Side-chain changes in a nanobody designed against YhjQ

The target was the bacterial putative cysteine-rich protein YhjQ: MSHEKYQSCIEICQACAVVCEHCTSACLNEQDIQALKRCLQLNRDCADMCILAANLMARGSQFAVQICALCADICKACGDECDKHKHMEHCRRCAEACYRCEEECRKMTKAAKAA

The starting nanobody, numbered sequentially along its chain, was: QVQLVESGGGLVQPGGSLRLSCAASGSISDYSLRGWYRQAPGKQRELVAHILRSGYTIYADSVKGRFTISRDNAKNTVYLQMNSLKPEDTAVYYCNELSVRPRGGGRRGFSISNSWGQGTQVTVSS

Predicted starting complex, target first:
């Protein structure tokens, strides 16, 4: 029941986490890894937060909506950082996934706060 | 752990204003949201407003246009400006911070901590 209400957001968060993990792996194979330190840090935080949000939504946790709001903020920060490196395909894809996830999390958070 | 100290509650006539403050001390997370919940006698605790460290705000529909949440990063303090108060706003108002922190011990992921202030009474009565 509760996971059906959140299903679109859960799927978007799960997809975003996978893209962030792929981007992390791809960034570690780049020659100028020093330029990508912030991207790597944000990719890890974003992936971890997206999985936390998805799991809480799937369980119907009392914290799901609040964590989703934080997830949106991290997704924006990660998207913005990855967008700085969009000449690399994996960073461009990661930025797009992060922005989609941010949008979905914001939508879900607004809908849930309507008492 | 974050410790929260609330202030600013009191008795006010309908149509009046109050400003609540919530100062935080202790270990501060990069990923947190601070807000206000309220509980009237015989009712469930309900969200009033949240503000994230980014400045993004969320309001319950019942307070939109009358209440404004804001933050002062230098003082690590969140404010709730409550205007056009109604008897229905009478409740104990609780400051809340939900934050996430690295799990520690080399483990991946975040743990959640949820902190509450002790509450401050707001009474709107003629």
């Amino acid at each position: 029941m509760s996971h059906e209400k959140y299903q679109s957001c859960i799927e978007i968060c799960q997809a975003c986490a996978v893209v962030c993990e792929h981007c992390t792996s791809a960034c570690l194979n780049e020659q100028d890894i020093q330029a990508l330190k912030r991207c790597l840090q944000l990719n890890r935080d974003c992936a971890d937060m997206c999985i936390l949000a998805a799991n809480l939504m799937a369980r119907g946790s009392q914290f799901a909506v609040q964590i989703c709001a934080l997830c949106a903020d991290i997704c924006k920060a990660c998207g913005d950082e990855c967008d700085k490196h969009k000449h690399m395909e994996h960073c461009r894809r990661c930025a797009e996934a992060c922005y989609r996830c941010e949008e979905e999390c914001r939508k879900m958070t607004k809908a849930a706060k309507a008492a | 752990q974050v410790q929260l100290v609330e202030s600013g509650g009191g008795l006010v006539q309908p149509g009046g204003s109050l400003r609540l403050s919530c100062a935080a001390s202790g270990s501060i997370s990069d990923y947190s949201l601070r807000g206000w919940y309220r509980q009237a006698p015989g009712k469930q605790r309900e969200l009033v407003a949240h503000i994230l460290r980014s400045g993004y705000t969320i309001y319950a529909d019942s307070v939109k246009g009358r209440f404004t949440i804001s933050r002062d990063n230098a003082k690590n303090t969140v404010y709730l400006q409550m205007n056009s108060l109604k008897p229905e706003d009478t409740a104990v108002y609780y400051c809340n911070e939900l934050s996430v922190r690295p799990r520690g011990g080399g483990r991946r992921g975040f743990s959640i901590s949820n902190s509450w202030g002790q509450g401050t009474q707001v009474t709107v009565s003629s």

Every structure and binding outcome here was computed, and none rested on a measured affinity.

Round 1. Leu52Ile/Ile58Leu, in the nanobody's CDR2, ranked far worse than the starting design. Leu52 had rested against the target's Ala69, Leu70 and Asp73, and Ile58 against its Thr109 and Lys113. The variant had no reliable pose, so although shifting a side-chain branch could have spoiled the fit, neither change could be singled out.

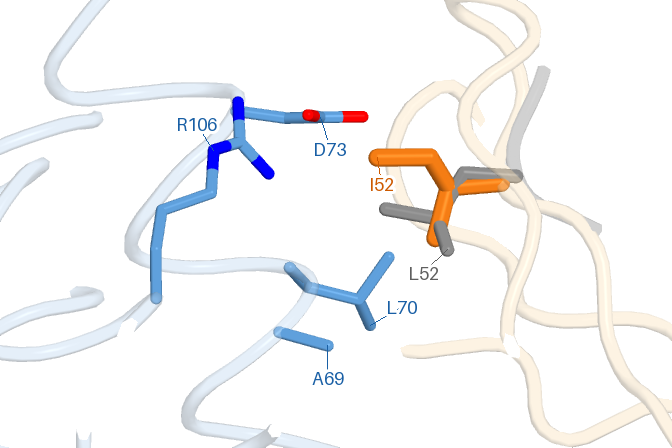
Leu52Ile is overlaid on the earlier pose near target Ala69, Leu70 and Asp73, with the old side chain gray, the new one orange and target residues blue. Each close-up shows one of several predicted models, with close polar atoms joined by dashes; the text goes by what most predictions agree on, which may be fewer bonds.

Round 2. Asp30Arg/Ile58Leu was predicted to stabilize the complex and became the working design. Position 30, in CDR1, made no lasting contact either way. Leu58 kept target Thr109 and Lys113 and added Lys110, while the binder's His50 slipped off target Gln66. Credit could not be divided, but leucine's acceptance at 58 cast suspicion on Leu52Ile in round 1.

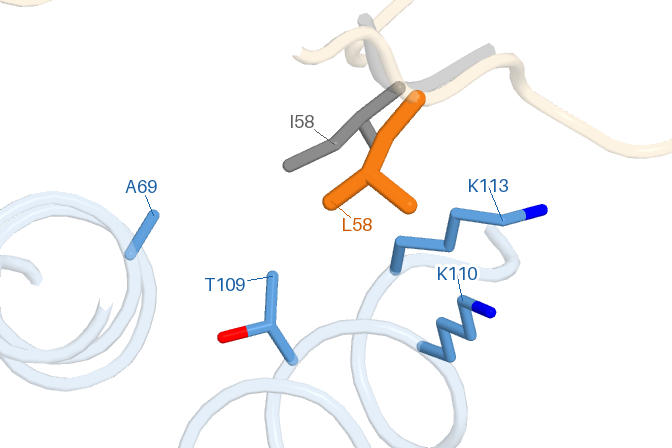
Ile58Leu is shown with target Thr109, Lys110 and Lys113.

Round 3. Tyr31Val, in CDR1, was expected to reduce affinity and was dropped. Tyrosine had hydrogen-bonded to target Asp45 and packed against both Asp45 and Ile74. Valine touched Leu70 and Ile74 but lost Asp45, probably for want of reach and a hydroxyl. The binder's Ile112 also lost target Phe63.

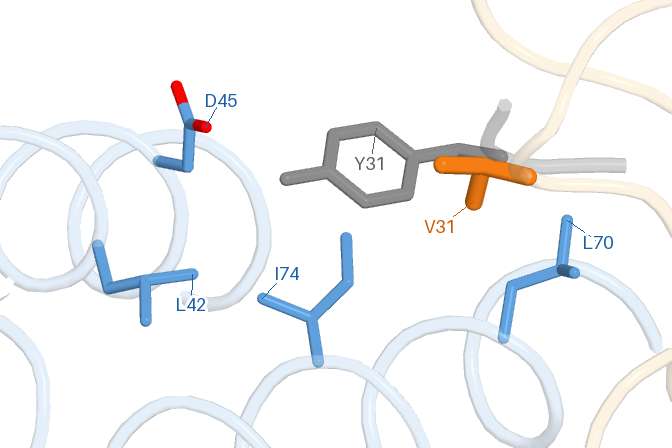
Tyr31Val is shown with target Asp45, Leu70 and Ile74.

Round 4. His50Val, in CDR2, was computed to be strongly unfavorable and was discarded. Histidine had only grazed target Ala69 and Thr109, yet with valine no trustworthy pose emerged. Such light contacts did not explain the loss; perhaps histidine supported the loop's shape.

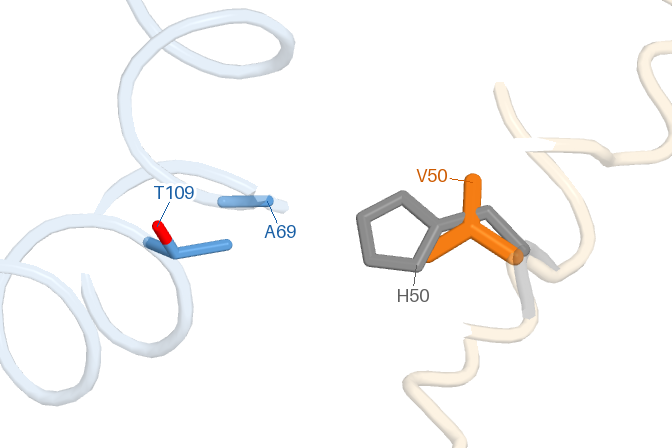
His50Val is overlaid on the earlier pose beside target Ala69 and Thr109.

Round 5. Asn114Asp, in CDR3, ranked far worse, leaving the working design intact. Asparagine had lain against target Phe63, whereas the variant could not be placed with confidence. The two side chains were nearly the same size, which suggested that a negative charge was poorly tolerated beside that aromatic ring.

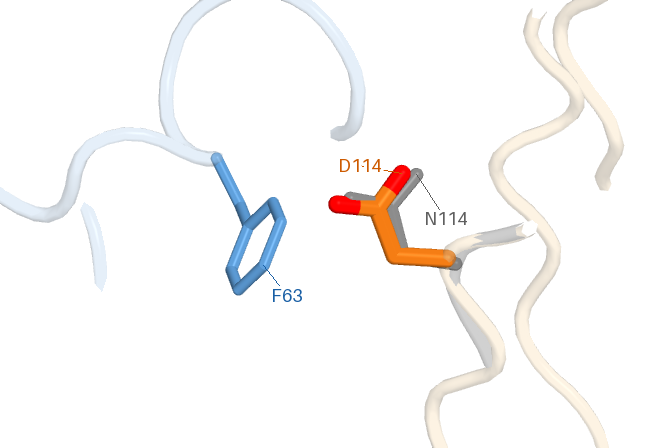
Asn114Asp is overlaid on the earlier pose next to target Phe63.

Round 6. Arg108Tyr, also in CDR3, was predicted to destabilize the complex severely and was rejected. Arginine had formed salt bridges with target Glu21 and Asp48, and packed against Asp48 and the similarly charged Arg44. Tyrosine held on to nothing. Pairing with the two acids apparently outweighed any repulsion from Arg44.

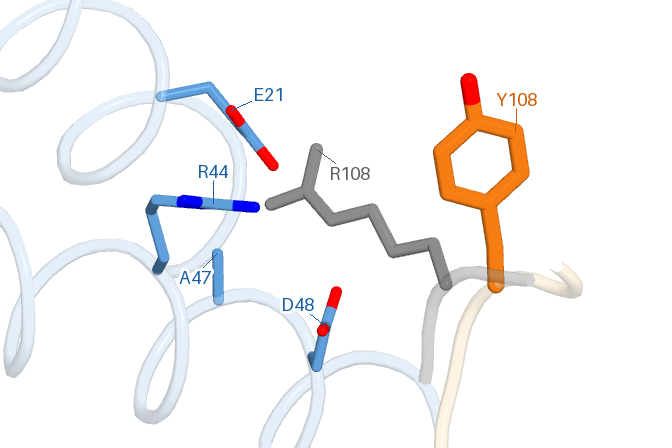
Arg108Tyr is shown with target Glu21, Arg44 and Asp48.

Round 7. Leu33Met/Arg34Met/Ser111Arg was expected to enhance affinity, and all three changes were carried forward. In CDR1, the flexible Met33 covered target Gln66 and Leu70 just as leucine had. Positions 34 and 111 had no stable target contacts before or after. Elsewhere, binder Tyr31, Leu47 and Tyr56 picked up target Met49, Ala115 and Ala69, respectively. Binder Leu52 and Leu58 lost target Asp73 and Lys110, and binder Asn96 lost its hydrogen bond to Gln66. The interface seemed to have resettled, with no single change clearly responsible.

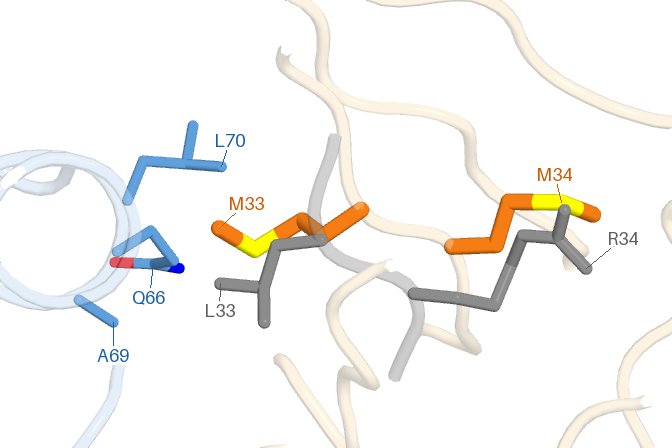
Leu33Met and Arg34Met are shown with target Gln66, Ala69 and Leu70.

Round 8. Tyr31Phe/Leu52Thr/Arg108Asp ranked far worse and was set aside. Phe31 kept the packing on target Asp45, Met49 and Ile74 but lost the hydrogen bond to Asp45. Thr52 gave up target Leu70 and gained a hydrogen bond to Asp73. Asp108 lost all of arginine's contacts. Putting an acid where the target offered Glu21 and Asp48 was a likely cost, though it was not isolated.

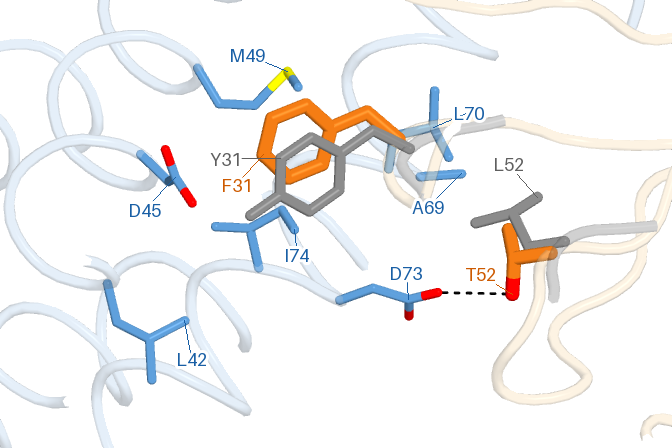
Tyr31Phe and Leu52Thr are shown with target Asp45, Met49, Ala69, Leu70, Asp73 and Ile74.

Round 9. Asn114Gln was computed to be favorable and joined the working design. By then asparagine only brushed target Phe63, and glutamine packed against it. The extra methylene plausibly supplied reach without the charge that aspartate had brought.

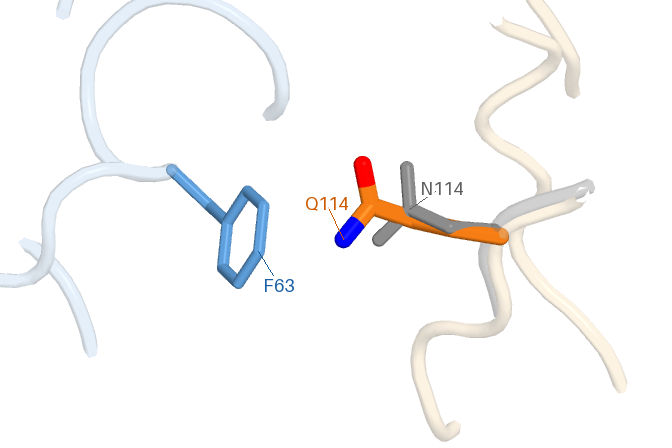
Asn114Gln is shown beside target Phe63.

Round 10. Tyr56Gly/Leu58Phe, in CDR2, ranked worse and was not kept. Tyr56 had packed on target Ala69 and Arg106 and hydrogen-bonded to Thr109; glycine, lacking a side chain, did neither. Leu58 had by now settled on target Val65 and Gln66, but phenylalanine lay against Lys113 instead. Binder His50 and the Thr57 backbone gained hydrogen bonds to target Gln66 and Lys113, while framework Leu47 and Asp61 lost the target's tail. The new bonds apparently did not repay the lost packing.

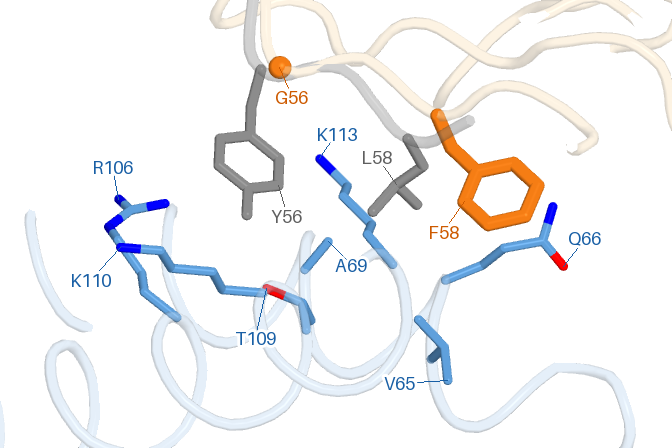
Tyr56Gly and Leu58Phe are shown with target Val65, Gln66, Ala69, Arg106, Thr109 and Lys113.

Round 11. Leu52Phe/Ser54Gly/Leu58Met was expected to reduce affinity sharply, so the working design stood. The two leucines had covered target Ala69, Leu70, Val65 and Gln66, and Ser54 had hydrogen-bonded to Asp73. No dependable pose remained. Crowding at 52 or the missing hydroxyl at 54 could have contributed, but the changes could not be separated.

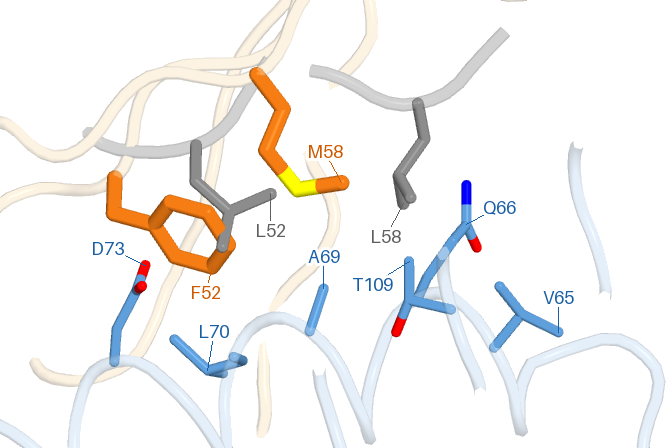
Leu52Phe and Leu58Met are shown with target Val65, Gln66, Ala69 and Leu70.

Round 12. Leu58Phe/Phe110Tyr was computed to be highly unfavorable and went no further. Phe58 again traded target Val65 and Gln66 for Lys113. In CDR3, Phe110 had spanned target Asp45, Asp48 and Met49, whereas tyrosine retained only Asp48. Binder Tyr56 lost target Ala69 and its hydrogen bond to Thr109, and Leu47 lost Ala115. Either larger side chain might have disturbed the fit.

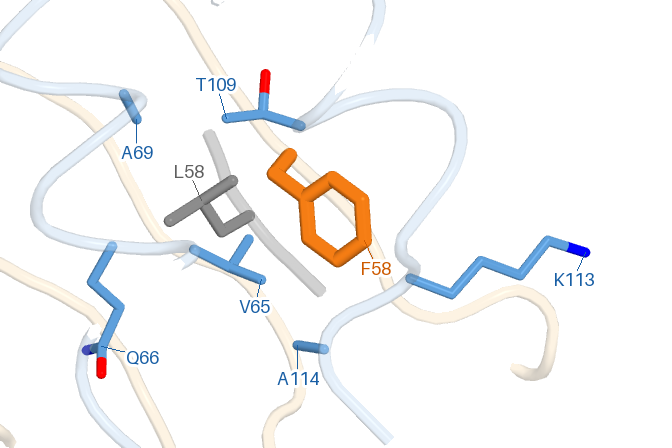
Leu58Phe is shown with target Val65, Gln66 and Lys113.

Round 13. For Ile112Arg, in CDR3, the prediction was a large destabilization of the complex, and isoleucine stayed. It had nestled among target Leu56, Phe63 and Ile67. With arginine the pose became uncertain, probably because this hydrophobic patch offered no partner for a charge.

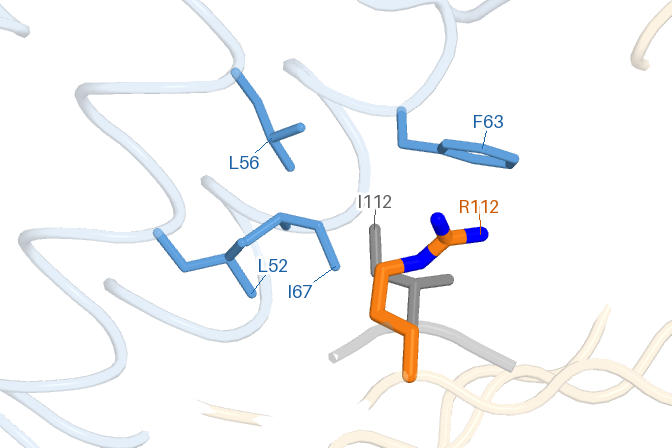
Ile112Arg is overlaid on the earlier pose among target Leu56, Phe63 and Ile67.

Round 14. Met34Arg, restoring the original CDR1 residue, ranked about level with the working design, which kept methionine. Neither side chain made a lasting target contact. This suggested that Arg34Met had contributed little in round 7.

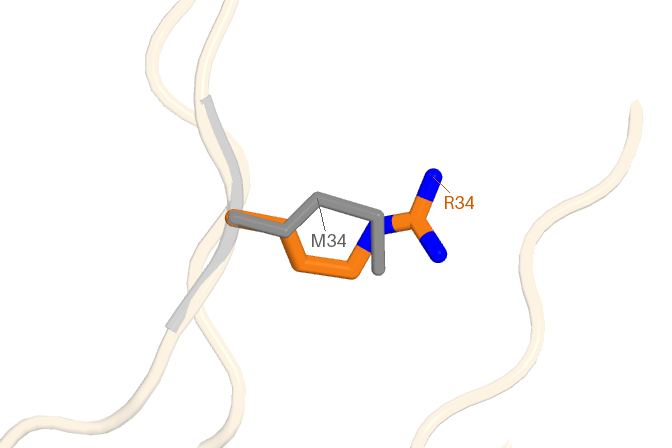
Met34Arg is shown with no target residue near enough to draw.

Round 15. Tyr31Phe/Arg108Trp/Phe110Tyr was expected to reduce affinity and was not adopted. Phe31 again kept its packing but lost the hydrogen bond to target Asp45, and Trp108 made none of arginine's contacts. Tyr110 gained a hydrogen bond to target Asp48 while losing Asp45 and Met49. That bond might have softened the loss, but no variant tested this alone.

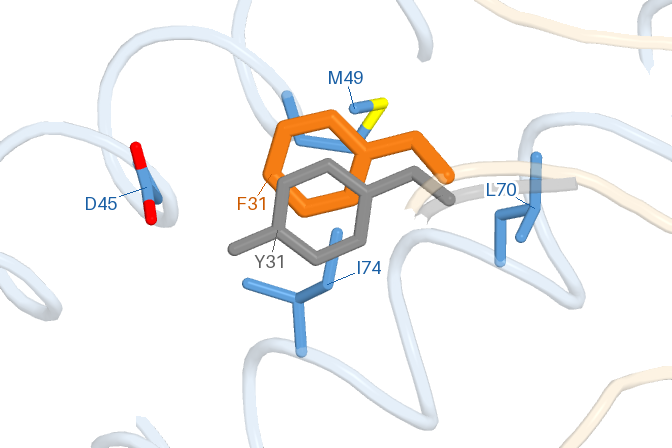
Tyr31Phe is shown with target Asp45, Met49 and Ile74.

The best design was the one from round 9, carrying Asp30Arg/Leu33Met/Arg34Met/Ile58Leu/Ser111Arg/Asn114Gln. It ranked far better than the start, and its interface was predicted with confidence. Its sequence was: QVQLVESGGGLVQPGGSLRLSCAASGSISRYSMMGWYRQAPGKQRELVAHILRSGYTLYADSVKGRFTISRDNAKNTVYLQMNSLKPEDTAVYYCNELSVRPRGGGRRGFRISQSWGQGTQVTVSS

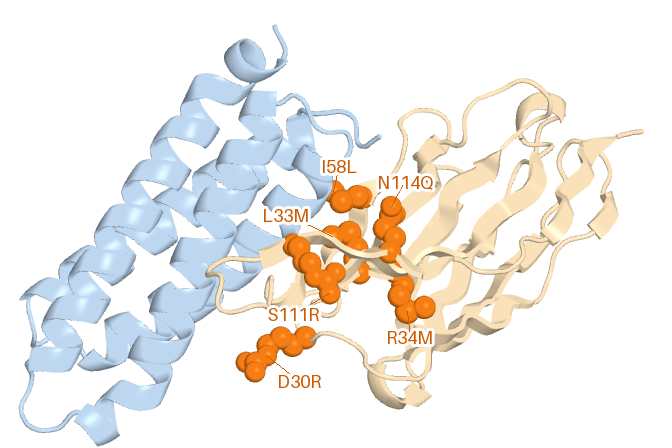
The final complex is shown with the target pale blue, the binder pale orange and side chains that differ from the start as orange spheres.

Overall, the predictions favored a binder that paired with the target's acids and covered the hydrophobic surface between them. Single changes gave the clearest support for Arg108 facing target Glu21 and Asp48, Tyr31 reaching target Asp45, the hydrophobic Ile112 against target Leu56, Phe63 and Ile67, and the longer, neutral Gln114 against Phe63. His50 was also worth keeping, despite its modest contacts.

Combined changes gave weaker support for the binder's Leu52 on target Ala69 and Leu70, Ser54 bonding to Asp73, Tyr56 bridging Ala69, Arg106 and Thr109, Leu58 on Val65 and Gln66, and Phe110 reaching Met49. The predictions argued against a charge at binder position 112, an acid at 114, valine at 31 or 50, and aromatic or acidic replacements at 108. Less certainly, they also disfavored reshaping Leu52 or putting a ring at 58.